# Substitutions in a nanobody against a phage tail assembly chaperone

The target was a phage tail assembly chaperone protein from an uncultured Caudovirales phage, possibly a single domain of it.

Target sequence: MAIVYLEDGRLADQFVMGSEPYVLSDSLVMQPEDYALLTPEAIAAMKQARYDNWYAFITAPRPDPLPEDVSAGLPSEESSVVEV

Starting nanobody, numbered sequentially along the chain: QVQLVESGGGLVQPGGSLRLSCVASGFTSSFYLDNWFRQAPGKEREFVAGVFNIGNITYYADSVKGRFTVSRDDAKNTVYLQMNSLKPEDTGVYYCKRVDFSRGLSLWGQGTQVTVSS

Here is the predicted structure of the unmutated complex.
């Protein structure tokens, strides 16, 4: 778990959740003032919801192999840190 | 085309109740927070209450705990603020704000006036 600040002032709360082979690395991204309003319980629930959604997607049967954005493996770098 | 529209404001006597609504349209994010804020004349906008779109996780400013309840109706894509035991200091324009916490983007509604006066 690592808190970083992006160049535009947004906060990224970086987290890793799960165990092999189902490990998610993701971030909660928002303005610092919005993050400061959250309870620890809310933050934990938000991370768990992100994990559960990801897990459900990667373990679901796929009826058709169409191009798809995200949901394979790790979440995108864009939600973590701005490395401008 | 992405919009938040507040409604339900009005004039009410101290001790009364009011329910505000915030209807979202055109929004497609899977993970977001819906927060209520208010602004009295001559004051800065202040947080009132918020709710996470998954589950029943809510959080409140100390000044409204026990009097206000935030809730959601997913079928109507609507967030509510039930305000009970209203006081003159609750007077202000109430805004809803939706925060997409994947990208950190947010959207404000236009506001609805609440006036608590005799």
């Amino acid at each position: 778990m690592a808190i970083v600040y992006l160049e535009d002032g947004r906060l990224a709360d970086q987290f890793v959740m799960g165990s092999e082979p189902y490990v998610l690395s993701d971030s909660l991204v928002m303005q610092p003032e919005d993050y400061a309003l959250l309870t620890p319980e809310a933050i934990a629930a938000m991370k768990q919801a992100r994990y559960d959604n990801w897990y459900a997607f990667i373990t679901a049967p796929r009826p058709d192999p169409l191009p798809e954005d995200v949901s394979a493996g790790l979440p995108s770098e864009e939600s973590s840190v701005v490395e401008v | 085309q992405v919009q938040l529209v507040e409604s339900g404001g009005g004039l009410v006597q101290p001790g009364g109740s009011l329910r505000l609504s915030c209807v979202a349209s055109g929004f497609t994010s899977s993970f977001y927070l819906d927060n209520w804020f208010r602004q009295a004349p001559g004051k800065e906008r202040e947080f009132v209450a918020g709710v996470f779109n998954i589950g029943n996780i809510t959080y409140y400013a100390d000044s409204v705990k026990g009097r206000f309840t935030v809730s959601r109706d997913d079928a109507k894509n609507t967030v509510y603020l039930q305000m009970n035991s209203l006081k003159p200091e609750d007077t202000g324009v109430y805004y809803c704000k939706r925060v997409d916490f994947s990208r950190g983007l947010s959207l404000w509604g236009q506001g609805t006036q609440v006036t608590v006066s005799s």

All structures and binding effects described here were predicted by computation, not measured in a laboratory.

## CDR3 and the surrounding contacts

In trial 1, the binder substitutions F31L and G104Y were a large step backward in predicted binding from the starting design, which served as the baseline. In CDR1, Phe31 had rested against target Ala49, Arg50 and Asn53. In CDR3, Gly104 had formed a backbone-to-backbone hydrogen bond with Val29, on a target strand. The variant could not be placed reliably, and neither substitution could be blamed alone.

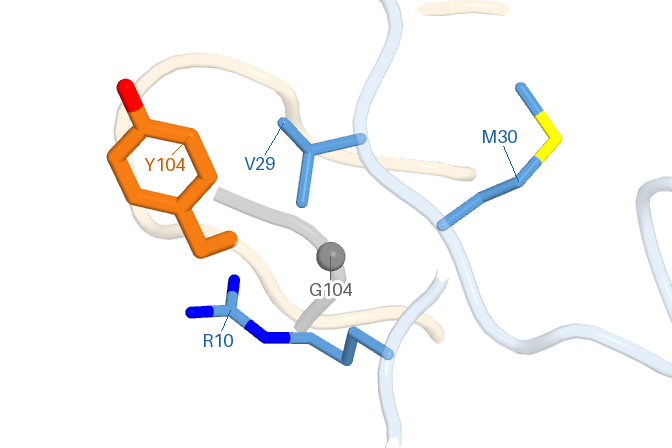
Close-up of G104Y near target Arg10, Val29 and Met30, with the old side chain gray, the new one orange and target residues blue. Throughout, dashed lines are the polar contacts of just the one model drawn; the description keeps to bonds found in a majority of the models.

Trial 2 paired D100S with R103A, both in CDR3, and hurt predicted binding. Asp100 had only grazed target Val29, while the backbone of Arg103 had hydrogen-bonded to target Arg10. Alanine keeps those backbone atoms, so the contacts did not explain why the binding mode became uncertain.

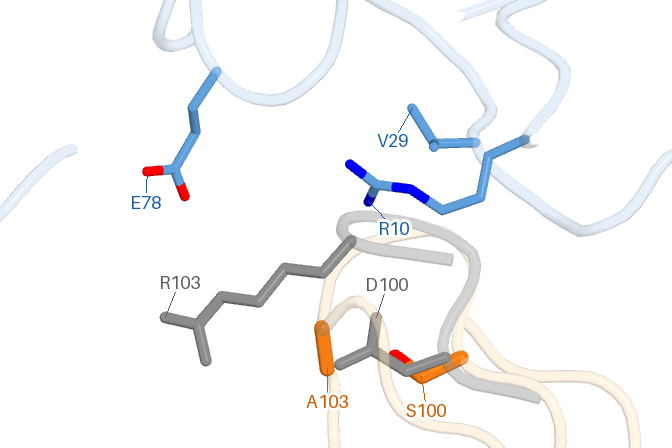
Close-up of R103A and D100S with target Arg10, Val29 and Glu78.

For F52Y with K97I, in trial 3, predicted binding fell sharply. Phe52 in CDR2 had lain against the target's helical Ala45, Met46 and Ala49, and Lys97 in CDR3 had formed a salt bridge with target Asp34. Tyrosine brought a hydroxyl to a nonpolar patch, and isoleucine removed the charge. Either might explain why no dependable pose emerged.

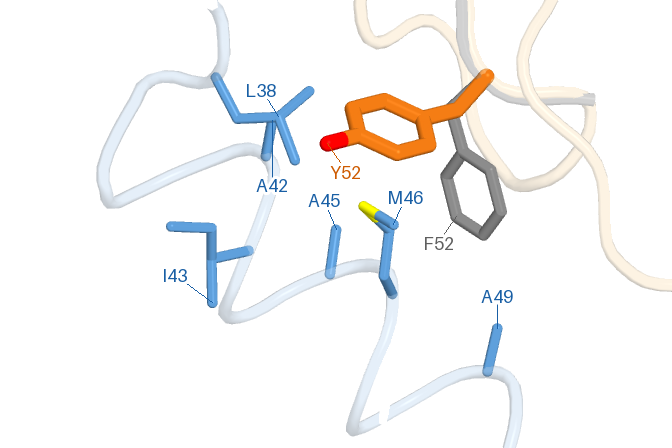
Close-up of F52Y with target Ala45, Met46 and Ala49.

Trial 4, S102D with G104S, fell far behind the baseline in modelled binding. Ser102 had hydrogen-bonded to target Arg50, which aspartate might also have suited, but the complex was left unresolved. Even a small side chain at 104 may have disturbed the backbone pairing with target Val29.

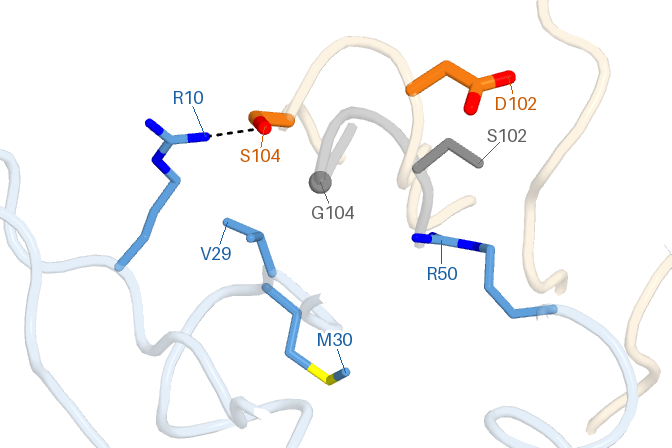
Close-up of G104S and S102D with target Arg10, Val29, Met30 and Arg50.

## Positions 33, 52 and 104

The L33W and G104D substitutions of trial 5 badly hurt predicted binding. Leu33 in CDR1 had nestled against target Leu38 and Met46, where tryptophan would need much more room. Aspartate meanwhile put a charge beside the backbone bond to target Val29. The binder had no convincing placement.

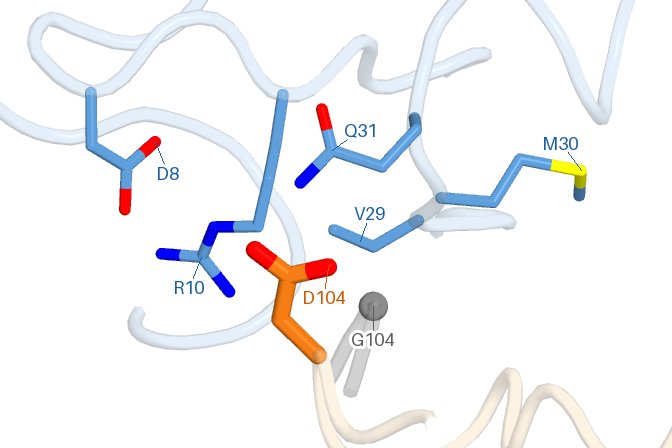
Close-up of G104D with target Arg10, Val29, Met30 and Gln31.

With L33M and F52W in trial 6, computed binding was far down. Both original residues had touched target Met46. Their replacements were still hydrophobic, but longer or bulkier, and the model found no secure pose. Crowding around Met46 was one possible reason.

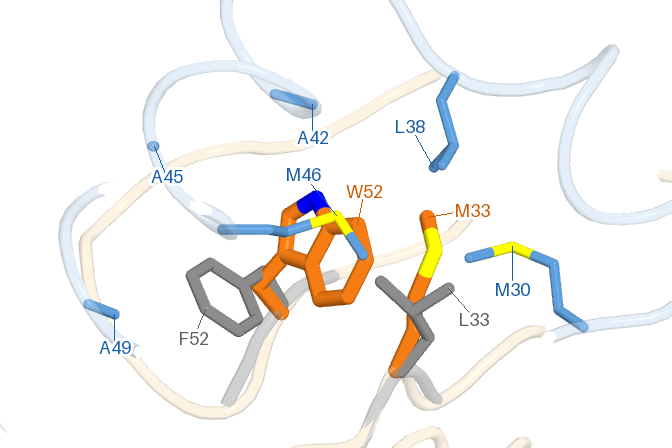
Close-up of F52W and L33M with target Leu38, Ala45, Met46 and Ala49.

In trial 7, L33F with G104S was another large setback in predicted binding. It put a ring where leucine had met target Leu38 and Met46, and again replaced the glycine opposite target Val29. The pose was unreliable, and the two effects could not be separated.

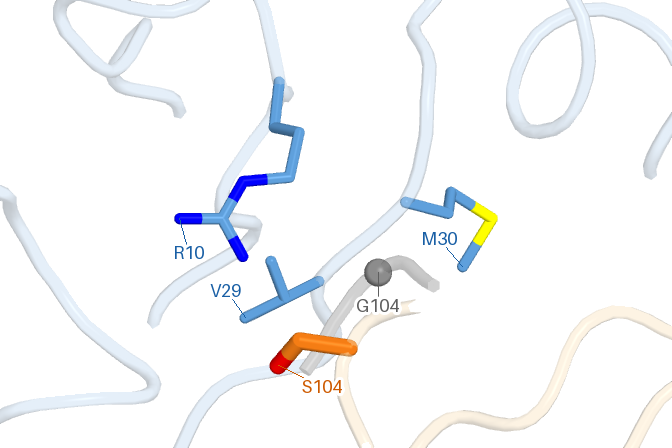
Close-up of G104S with target Arg10, Val29 and Met30.

In trial 8, L33S with F52L greatly helped predicted binding. Ser33 gave up leucine's contacts with target Leu38 and Met46 and made no lasting ones of its own. Leu52 sat against target Ala42 and Met46, whereas the ring had covered Ala45, Met46 and Ala49. The pose shifted, and the binder's Phe101 lost touch with target Leu28.

Smaller side chains may have let the binder settle more comfortably against the helix, although neither substitution was tested alone. This variant became the baseline.

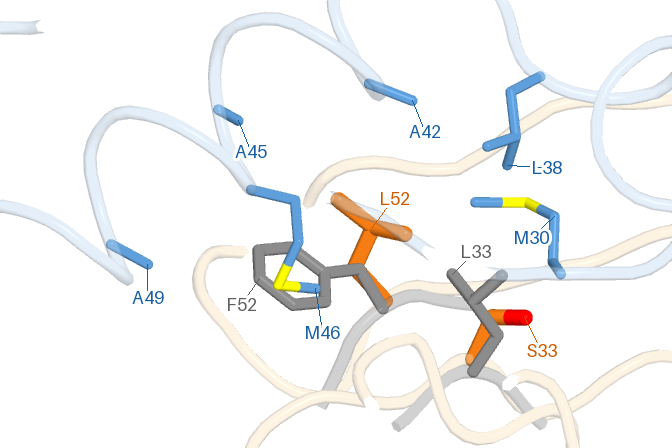
Close-up of F52L and L33S with target Leu38, Ala42, Ala45, Met46 and Ala49.

## Around target Arg50 and Asp34

For F101V with S102D, in trial 9, predicted binding was down. Val101 kept phenylalanine's backbone hydrogen bonds to target Val29 and Arg50 and its packing against Met30 and Met46, but no longer reached Leu38. Ser102 had only skimmed target Val29 and Arg50 in this baseline, whereas Asp102 formed a salt bridge with Arg50. The new charge pair did not translate into a gain.

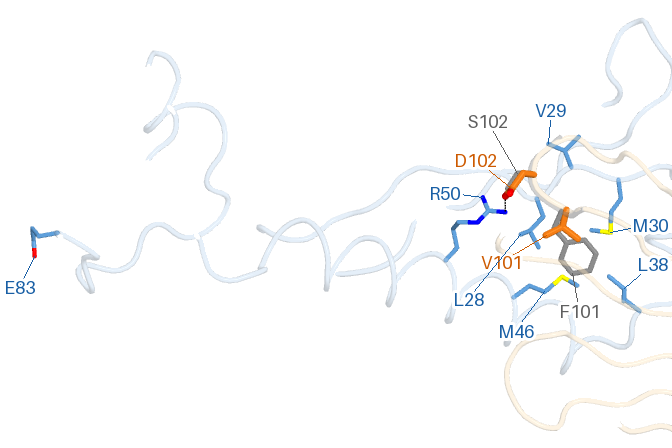
Close-up of F101V and S102D with target Val29, Met30, Leu38, Met46 and Arg50.

Trial 10, S30N with S102D, was a step backward in modelled binding. Ser30 in CDR1 had made no consistent contact, and asparagine merely brushed target Asn53. Asp102 again paired with target Arg50. The cost of stripping water from a carboxylate may have outweighed that attraction.

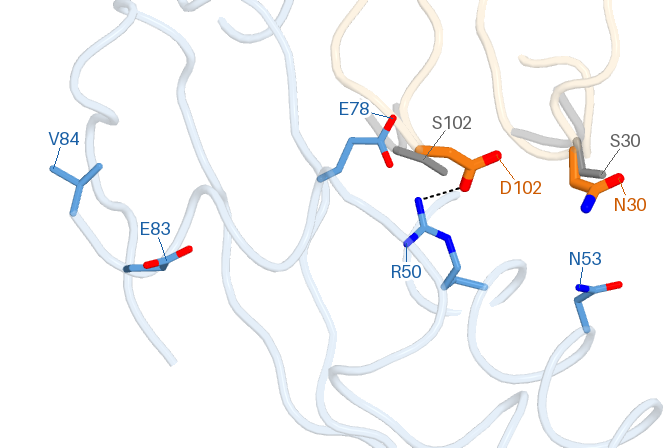
Close-up of S102D and S30N with target Arg50, Asn53 and Glu83.

S30D and K97S, in trial 11, severely hurt predicted binding and left the pose in doubt. Position 30 had been largely clear of the target, while Lys97 had supplied the salt bridge to target Asp34. Losing that bridge seemed the likelier cause, though added negative charge could also have been unfavorable against this acidic target.

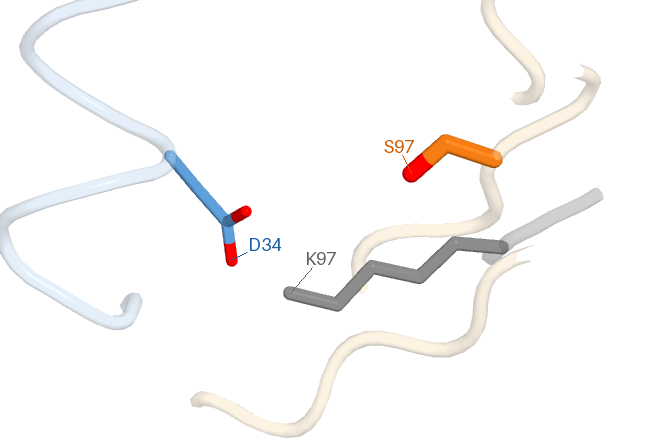
Close-up of K97S with target Asp34.

With S102D and R103S in trial 12, computed binding went down. Ser103 preserved the backbone hydrogen bond to target Arg10, so that bond did not require arginine. Asp102 once more turned a glancing contact with target Arg50 into a salt bridge. The contacts gave no clear reason for the decline, but Asp102 had now appeared with several partners, always in a poorer design.

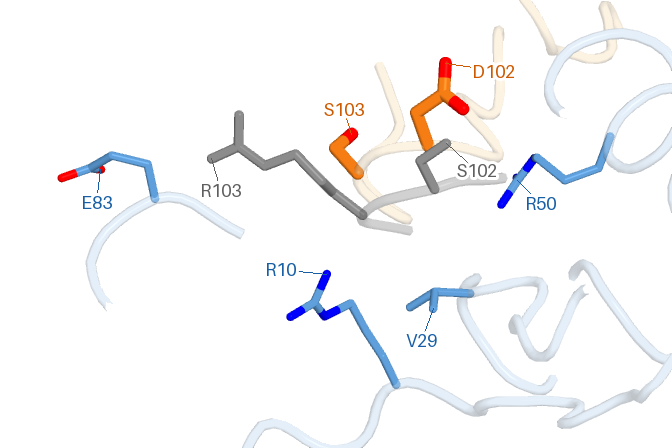
Close-up of R103S and S102D with target Arg10, Val29 and Arg50.

## CDR2 and the helical face

In trial 13, Y32H with Y59G left predicted binding far below the baseline. Position 32 in CDR1 only grazed target Met46, as either residue. Tyr59 in CDR2 had covered target Leu37 and Leu38, and glycine lost that packing. Uncovering these leucines was the more plausible cause.

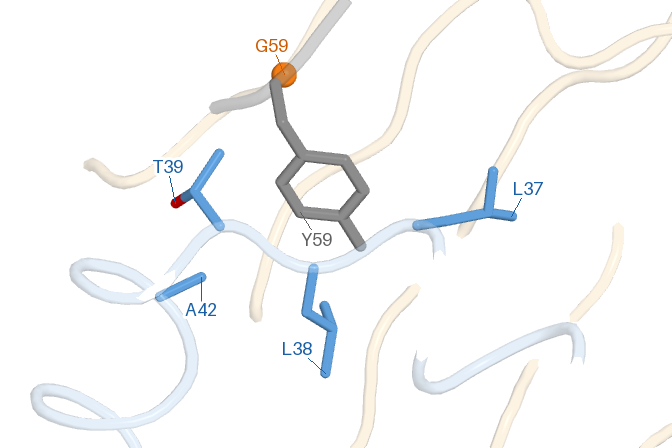
Close-up of Y59G with target Leu37, Leu38, Thr39 and Ala42.

The CDR2 substitutions L52F and G55A, in trial 14, greatly hurt predicted binding. The restored ring traded leucine's contact with target Ala42 for Ala45 and Ala49 while keeping Met46, and the binder's Phe101 regained target Leu28. Ala55 lightly touched target Ala45, where glycine had made no steady contact. The added contacts did not explain the loss, but alanine may have strained a loop shape that suited glycine.

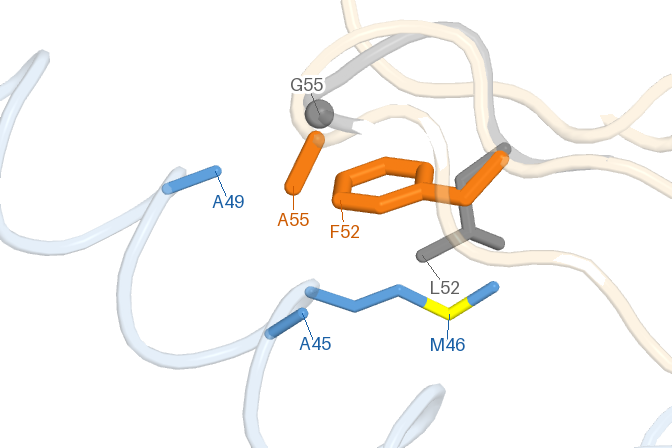
Close-up of L52F and G55A with target Ala45, Met46 and Ala49.

## The CDR loops along strand and helix

For F101V with L105T in CDR3, in trial 15, predicted binding was up. Val101 again let go of target Leu38 while retaining the packing on Met30 and Met46 and the backbone bonds to Val29 and Arg50. Position 105 had no persistent target contact as leucine or threonine.

Valine favors extended backbones and may have suited the strand pairing, but it was never tested alone, so the credit stayed with the pair. The contrast with trial 9 added to the suspicion of Asp102. This variant became the baseline.

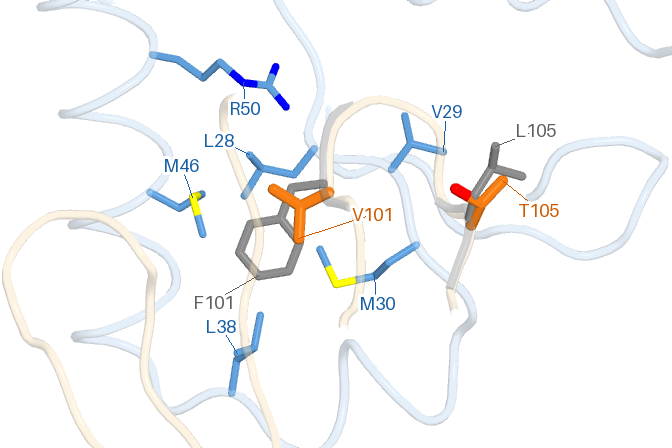
Close-up of F101V and L105T with target Val29, Met30, Leu38, Met46 and Arg50.

Trial 16, K97H with G104Y, was a large step backward in predicted binding, with no trustworthy pose. Histidine, shorter and mostly neutral, was probably a poor stand-in for lysine's salt bridge to target Asp34. Tyrosine also added bulk where glycine had paired with target Val29.

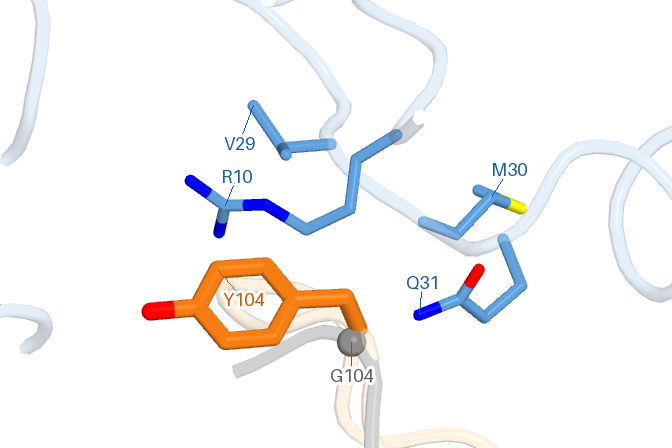
Close-up of G104Y with target Arg10, Val29, Met30 and Gln31.

F31Y with L52F, in trial 17, was roughly neutral for predicted binding, and the baseline stood. Tyr31 kept the ring contacts with target Ala49, Arg50 and Asn53 and added a hydrogen bond to Asn53. Phe52 exchanged target Ala42 for Ala45 and Ala49, still touching Met46, and the binder's Ile57 picked up Ala45.

Phenylalanine at 52 was therefore tolerable here. Either the new hydrogen bond offset its cost, or G55A had caused much of the loss in trial 14.

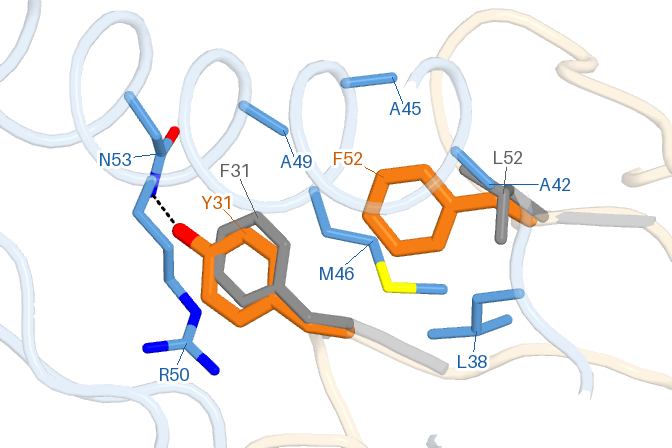
Close-up of F31Y and L52F with target Ala45, Met46, Ala49, Arg50 and Asn53.

With I54M and G104L in trial 18, computed binding dropped steeply. Ile54 in CDR2 had leaned on target Ala49, and Gly104 had bonded to the backbone of target Val29. As with every replacement of that glycine, the binder could not be positioned with confidence. This suggested a need for glycine's small size or flexibility, although another substitution always came with it.

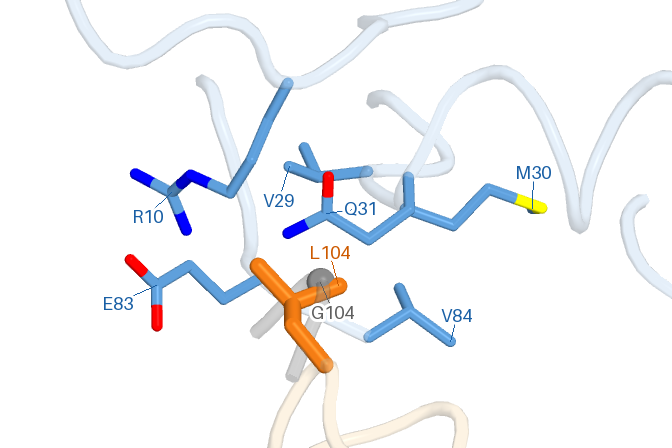
Close-up of G104L with target Arg10, Val29, Met30 and Gln31.

## The whole interface

The best design came from trial 15 and carried L33S, F52L, F101V and L105T. Its interface was modelled with confidence, and its predicted binding was far better than at the start.

Final sequence: QVQLVESGGGLVQPGGSLRLSCVASGFTSSFYSDNWFRQAPGKEREFVAGVLNIGNITYYADSVKGRFTVSRDDAKNTVYLQMNSLKPEDTGVYYCKRVDVSRGTSLWGQGTQVTVSS

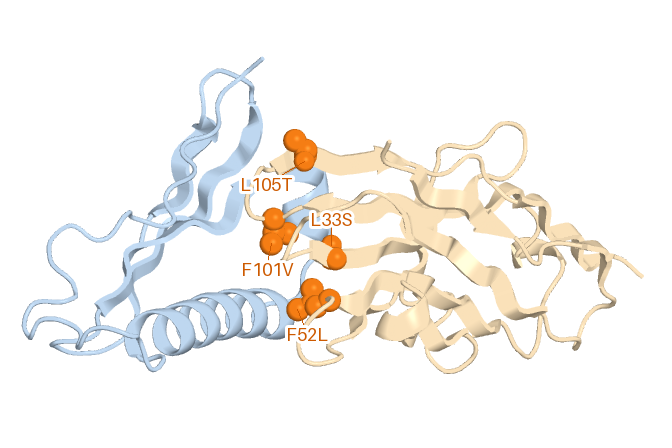
The whole final complex, with the target pale blue, the binder pale orange and side chains that differ from the start as orange spheres.

The predictions favored a CDR3 that paired with the target's strand through its backbone. Val101 and Gly104 bonded to target Val29, and Arg103 to target Arg10. A compact hydrophobic side chain at 101 sufficed for target Met30 and Met46. Neutral Ser102 hydrogen-bonded to target Arg50, and positively charged Lys97 met target Asp34, with Val99 packed alongside.

On the helical face, the predictions favored hydrophobic cover without crowding. A ring at 31 lay over target Ala49, Arg50 and Asn53. Leu52 met target Ala42 and Met46, with a small serine at 33. Ile54 touched target Ala49, and Ile57 touched Glu41 and Ala42. Tyr59 covered target Leu37, Leu38 and Ala42, while framework Phe37 and Phe47, never varied, also met Leu37.

All the evidence came from paired substitutions, but the predictions argued against any side chain at 104, replacing Lys97, removing the ring at 59, enlarging 33 and, less clearly, replacing Gly55. They also disfavored aspartate at 102, despite its salt bridge with target Arg50.